# A three-helix minibinder against a DUF3876 domain, substitution by substitution

The target is a DUF3876 domain-containing protein from Paraburkholderia.

Target sequence: MAVCAIATAVALSGCGQRDGEQFLGKWENAKRKETVEITKNGDSFLVADTHPNFAFGGLQTDKIPATYQSGVLQVATGFGTMNIGYDKAHDLLLMPTMGGTAELTRVK

Starting binder sequence: QKKKKEAEDNKDFQEVLKKAFKELKQEAKKKSDGEEYLKILKIIEEYSEGGDMTFLQYYAYLAKLIPELKKSQ

Every structure and every binding effect described here is computed, not measured.

## Helices 1 and 3 against the target's F79 and M82

The starting design is the first current lead. The opening variant carries three substitutions: F13R on helix 1, and L56F and Y59N on helix 3. In the lead, the binder's F13 sits against T77, F79, G80, T81 and M82 of the target. L56 covers the target's D49, I64 and M82, while Y59 rests on its T77 and F79. The interface with the target after F13R, L56F and Y59N is predicted to be much less stable, so the lead stays as it was. The model can't place the three new side chains reliably, so their contacts can't be described. A likely factor is that charged R13 and polar N59 replace aromatic rings on a largely nonpolar surface, but the three changes came together and none can be blamed alone.

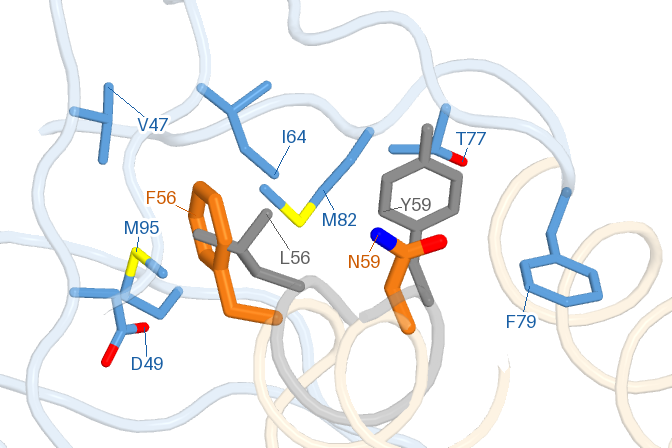
Close-up of L56F and Y59N near the target's V47, D49, I64, T77, F79, M82 and M95, with the old side chains in gray, the new ones in orange and the target's residues in blue. These views use one predicted model apiece and draw its polar contacts as dashes; a bond that most other predictions lack is treated as absent in the text.

## Helix 1, from its far end to the target's N83 and M98

K29E reverses a charge toward the end of helix 1, where K29 has no lasting contact with the target. Here's my read on K29E: probably no real difference in predicted affinity, and the lead is unchanged. E29 makes no steady contact either, which fits a position that faces away from the interface.

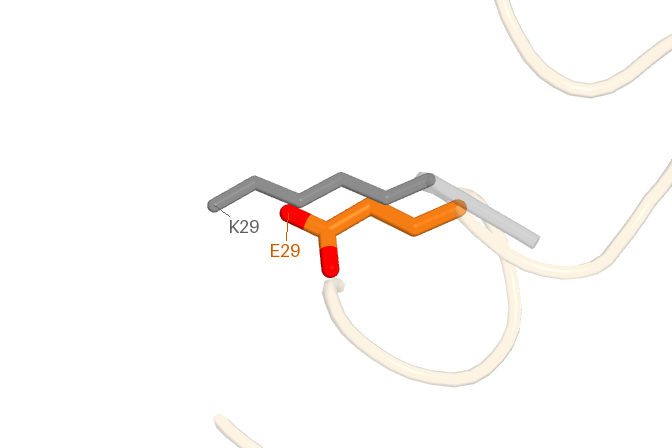
Close-up of K29E, with no target residue close enough to be drawn.

E6H lies near the start of the same helix. The binder's E6 rests against V72 and N83 of the target, and its backbone hydrogen-bonds to N83. Swapping in E6H is predicted to leave the binder about equally good, so E6 stays. The contacts do shift: the H6 side chain hydrogen-bonds to T101 and to the backbones of N83 and L94, and it sits against L94, M95, P96 and T101. Nearby, the binder's K2 reaches D87, K3 reaches E103 and A7 reaches G100. The contacts alone don't explain why this longer list brings no predicted gain.

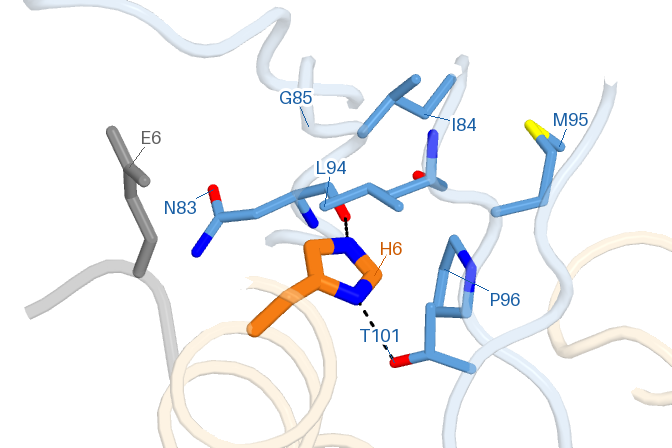
Close-up of E6H, with the old binder laid onto the new pose, near the target's N83, I84, G85, L94, M95, P96 and T101.

Q14P falls in the middle of helix 1. The Q14 side chain rests on the target's M98 and hydrogen-bonds to that residue's backbone. Following Q14P, this binder is predicted to bind the target more weakly, and Q14 is kept. P14 still touches M98, but the hydrogen bond is gone, as are E6's contact with the target's N83 and Y61's with A55. The likely reason is that proline lacks glutamine's polar amide and is also a poor fit inside a helix.

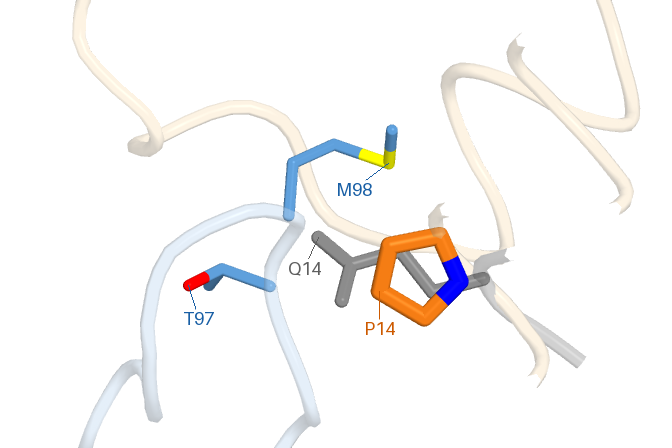
Close-up of Q14P near the target's T97 and M98.

## Helix 3 along the target's P96–M98 and D62

F55L trims an aromatic side chain at the start of helix 3. The binder's F55 sits against M82, P96, T97 and M98 of the target, and its backbone pairs with that of P96. Looking at F55L, the predicted binding verdict is favorable, and L55 enters the current lead. The backbone pairing survives, as do the contacts with P96, T97 and M98; only M82 is dropped. Elsewhere, the binder's Q57 gains a hydrogen bond to the target's E34, and Q14 now bonds to the backbone of G99 instead of M98. Perhaps the smaller leucine simply fits this stretch better, though the contacts don't prove it.

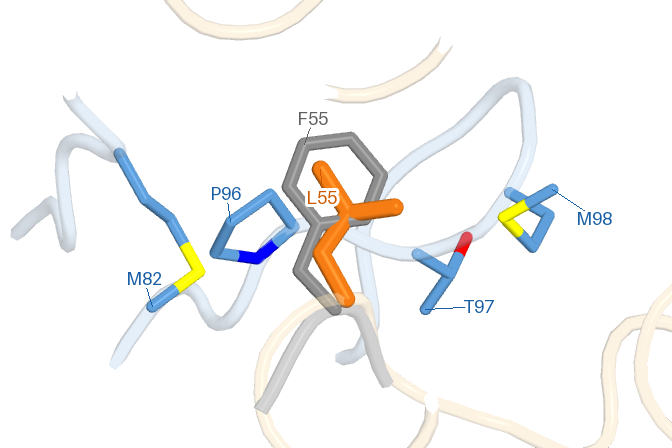
Close-up of F55L near the target's M82, P96, T97 and M98.

A60V, further along helix 3, enlarges a small side chain that rests against the target's D62. Should the binder carry A60V, its affinity for the target is predicted to rise, and V60 joins L55 in the current lead. V60 touches the same D62 and no new partner appears. Valine's extra nonpolar bulk may cover a little more surface, but the contacts don't settle the matter.

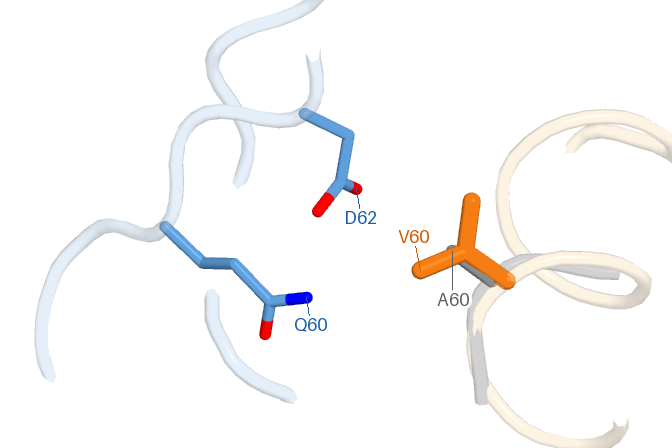
Close-up of A60V near the target's Q60 and D62.

The next variant combines E6D on helix 1, T54S in the loop before helix 3, and L55I at the position just changed. In the current lead, the binder's E6 rests on the target's V72, T54 grazes several residues including E34, D49 and P96, and L55 covers P96, T97 and M98. The interface with the target after E6D, T54S and L55I is predicted to be far less stable, and none of the three is kept. D6 only grazes V72 and N83, and S54 makes light contacts much like T54's. I55 keeps its predecessor's partners and adds M82. Hydrogen bonds from the binder's D9 to N83 and from Q57 to D49 disappear. The shorter D6 may reach the target less well, but with three changes at once the cause of so large a drop stays open.

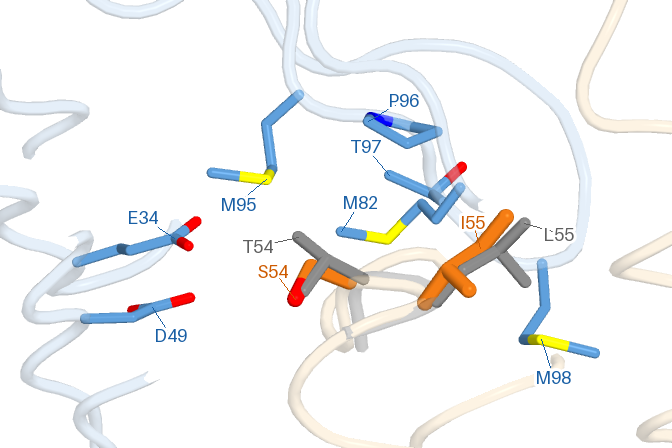
Close-up of L55I and T54S near the target's E34, D49, M82, M95, P96, T97 and M98.

## The binder's N-terminus and the polar edge of helix 3

K2N removes a positive charge at the binder's N-terminus, where K2 only grazes the target's S70. Here's my read on K2N: probably no real difference in predicted affinity, and K2 stays. N2 grazes S70 in the same way, so there is little contact to win or lose.

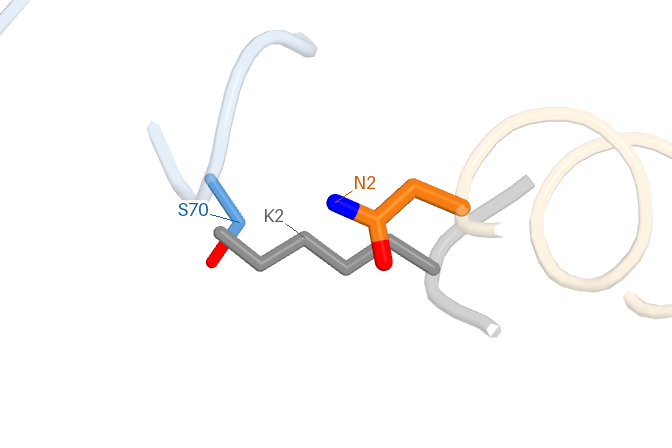
Close-up of K2N near the target's S70.

Another variant joins K2E at that site with Q57F and Y59A on helix 3. The binder's Q57 hydrogen-bonds to the target's E34 and D49 and rests on H51, while Y59 covers I64, T77 and F79. Swapping in K2E, Q57F and Y59A is predicted to leave a much weaker binder of the target, and the lead is unchanged. E2 has no steady contact, F57 keeps only H51, and A59 keeps only F79. Phenylalanine can't replace glutamine's side-chain hydrogen bonds, and alanine covers far less than tyrosine; either could contribute, but the variant doesn't separate them.

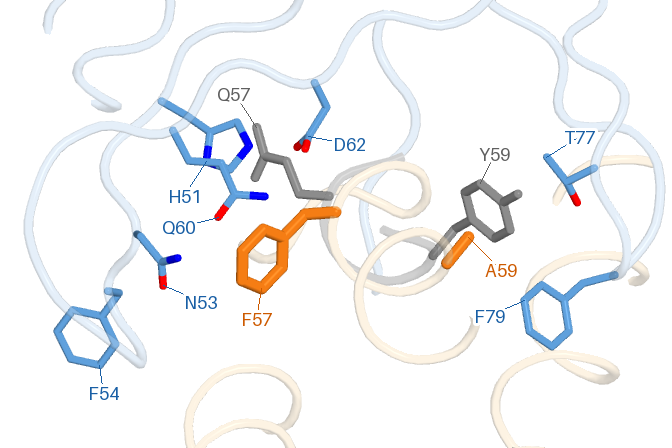
Close-up of Q57F and Y59A near the target's H51, N53, F54, Q60, D62, T77 and F79.

## Position 6 and its neighbors, beside the target's T101

This variant combines E6N on helix 1, Y47K on helix 2 and K71A near the end of helix 3. The binder's E6 rests on the target's V72, Y47 rests on F54, and K71 has no steady contact. Following E6N, Y47K and K71A, this binder is predicted to bind the target more strongly, and all three enter the current lead. The N6 side chain hydrogen-bonds to T101 and to the backbone of N83, and also touches L94. K47 still rests on F54, and A71 touches nothing. Nearby, the binder's K2 reaches D87 and K3's backbone hydrogen-bonds to T101, while D9 loses its bond to N83. Asparagine's neutral, polar amide suits these partners, but the gain belongs to the set rather than to N6 alone.

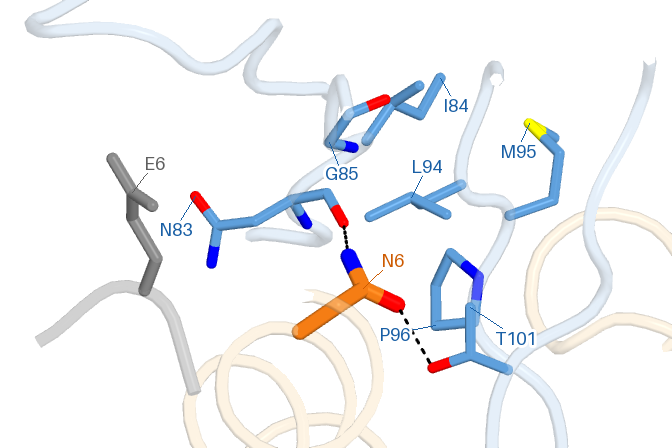
Close-up of E6N, with the old binder laid onto the new pose, near the target's N83, I84, G85, L94, M95, P96 and T101.

V16S puts a small polar residue on helix 1 where the binder's V16 rests on the target's F79. Looking at V16S, the predicted binding verdict is neutral, so V16 stays. S16 still touches F79 and its side chain hydrogen-bonds to that residue's backbone, while the binder's I40 loses F56. The new hydrogen bond may roughly offset the lost nonpolar surface.

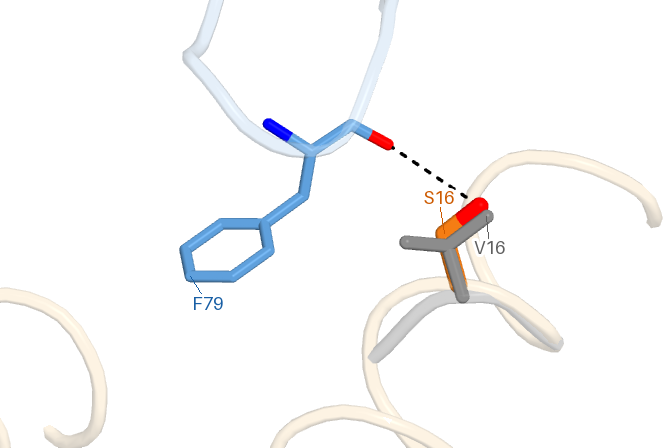
Close-up of V16S near the target's F79.

N6A returns to position 6, joined by E46G on helix 2 and L65F on helix 3. N6 holds the N83, L94 and T101 contacts just described; E46 and L65 have no steady contact with the target. Should the binder carry N6A, E46G and L65F, its affinity for the target is predicted to fall, and the lead is unchanged. None of the three new residues makes a steady contact, and those of K2 with D87 and K3 with T101 vanish too. Alanine can't form N6's side-chain hydrogen bonds, a plausible part of the loss, though E46G and L65F may also matter.

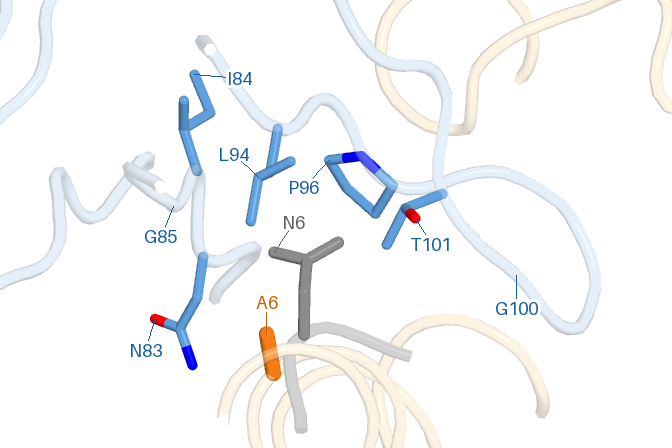
Close-up of N6A near the target's N83, I84, G85, L94, P96, G100 and T101.

## The loop at the target's F54, and helix 1 at N83

M53W enlarges a loop residue of the binder that rests on the target's F54. The interface with the target after M53W is predicted to be much less stable, and M53 is kept. W53 still touches F54, and the binder's Y61 gains a hydrogen bond to Q60. Far along the binder, however, K2 loses D87, K3 loses T101 and N6 loses its bond to the backbone of N83. Tryptophan's bulk may be hard to accommodate here, though the local contacts don't show it.

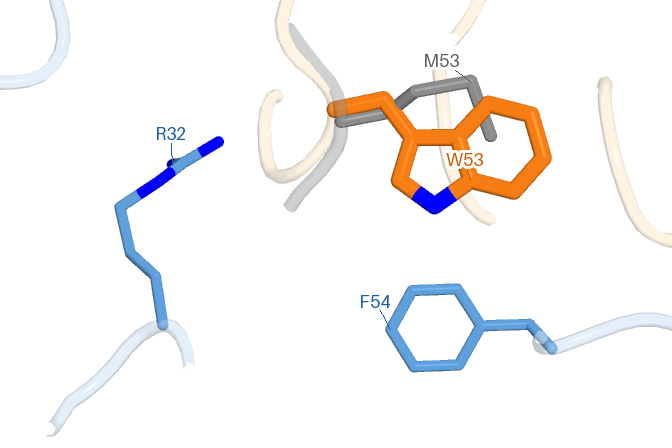
Close-up of M53W near the target's R32 and F54.

N10T changes a helix 1 side chain that hydrogen-bonds to the backbone of the target's N83 and rests on N83 and P96. Here's my read on N10T: probably a loss in predicted affinity, and N10 stays. T10 keeps the hydrogen bond and P96 but no longer rests on N83, and the contacts of K2 with D87 and K3 with T101 are lost. Threonine's shorter side chain, without an amide, may hold this edge less well.

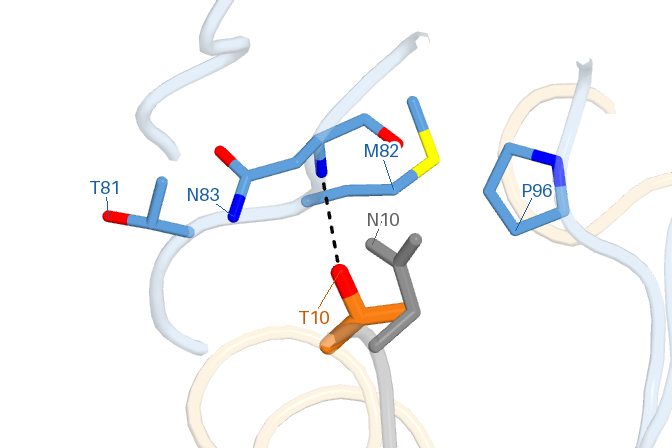
Close-up of N10T near the target's T81, M82, N83 and P96.

## Outer positions, and D9 beside N83

One variant brings back K29E and adds S48A on helix 2 and P67K on helix 3. The binder's S48 grazes the target's M98; K29 and P67 have no steady contact. Swapping in K29E, S48A and P67K is predicted to leave an equally good binder of the target, so the lead is unchanged. A48 grazes M98 as before, E29 and K67 touch nothing steadily, and Y61 gains a hydrogen bond to Q60. With so little contact at these sites, a flat result is unsurprising.

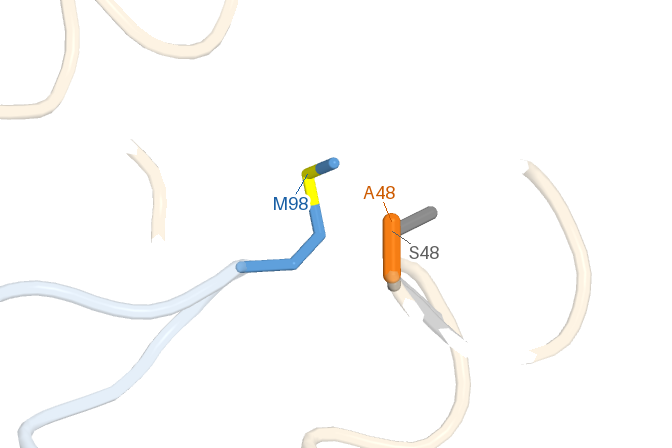
Close-up of S48A near the target's M98.

D9E lengthens an acidic side chain on helix 1, at a residue whose backbone hydrogen-bonds to the target's N83. Following D9E, this binder is predicted to bind the target about as strongly as before, and D9 stays. E9 makes the same backbone bond, and the binder's I43 gains F54. The charge is unchanged and the listed bond doesn't use the side chain, which fits the neutral result.

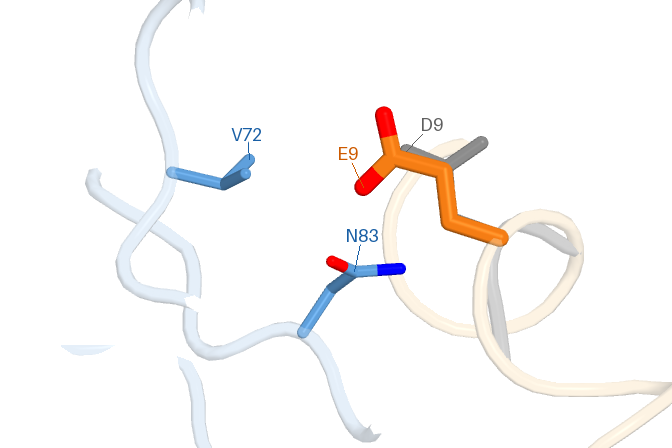
Close-up of D9E near the target's V72 and N83.

## The overall best design

The best design carries E6N, Y47K, F55L, A60V and K71A, and is predicted to bind far better than the starting design.

Final binder sequence: QKKKKNAEDNKDFQEVLKKAFKELKQEAKKKSDGEEYLKILKIIEEKSEGGDMTLLQYYVYLAKLIPELKASQ

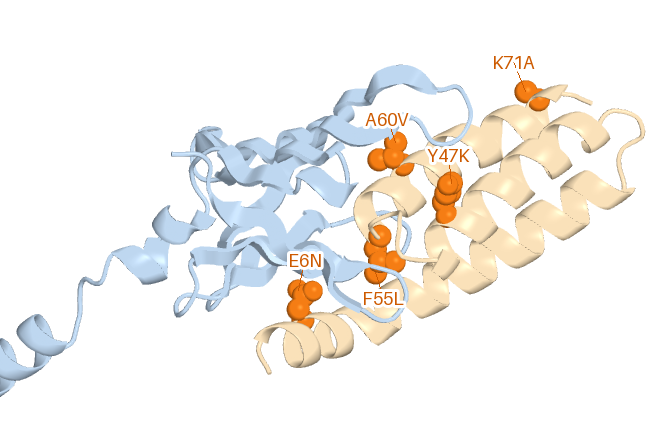
The whole final complex, with the target in pale blue, the binder in pale orange, and the side chains that differ from the start shown as orange spheres.

## What this target wants from a binder

The predictions favor a nonpolar center. The binder's F13, V16, L17, A20 and Y59 gather around the target's F79, and L56 sits over I64, M82 and M95. Large nonpolar or aromatic side chains look best at 13, 56 and 59, although those positions were changed only in combinations. Position 16 is more forgiving, since serine is predicted to do as well as valine.

Along the target's P96–M98, leucine is favored over phenylalanine at 55; isoleucine appeared only in a poor combination. Valine is favored over alanine at 60.

Around this center, the predictions favor polar side chains that can hydrogen-bond. Asparagine is favored over threonine at 10, and glutamine over proline at 14. Asparagine at 6 and glutamine at 57 also look useful, but their evidence comes from combined changes. At 6, histidine made many contacts without a predicted gain over glutamate, so counting contacts is not enough.

The changes to avoid are proline within helix 1, tryptophan at 53 and, more tentatively, charged or shortened side chains in the nonpolar center. Positions 2, 9 and 29 tolerate at least one change each with little predicted effect, leaving some freedom there for other design needs.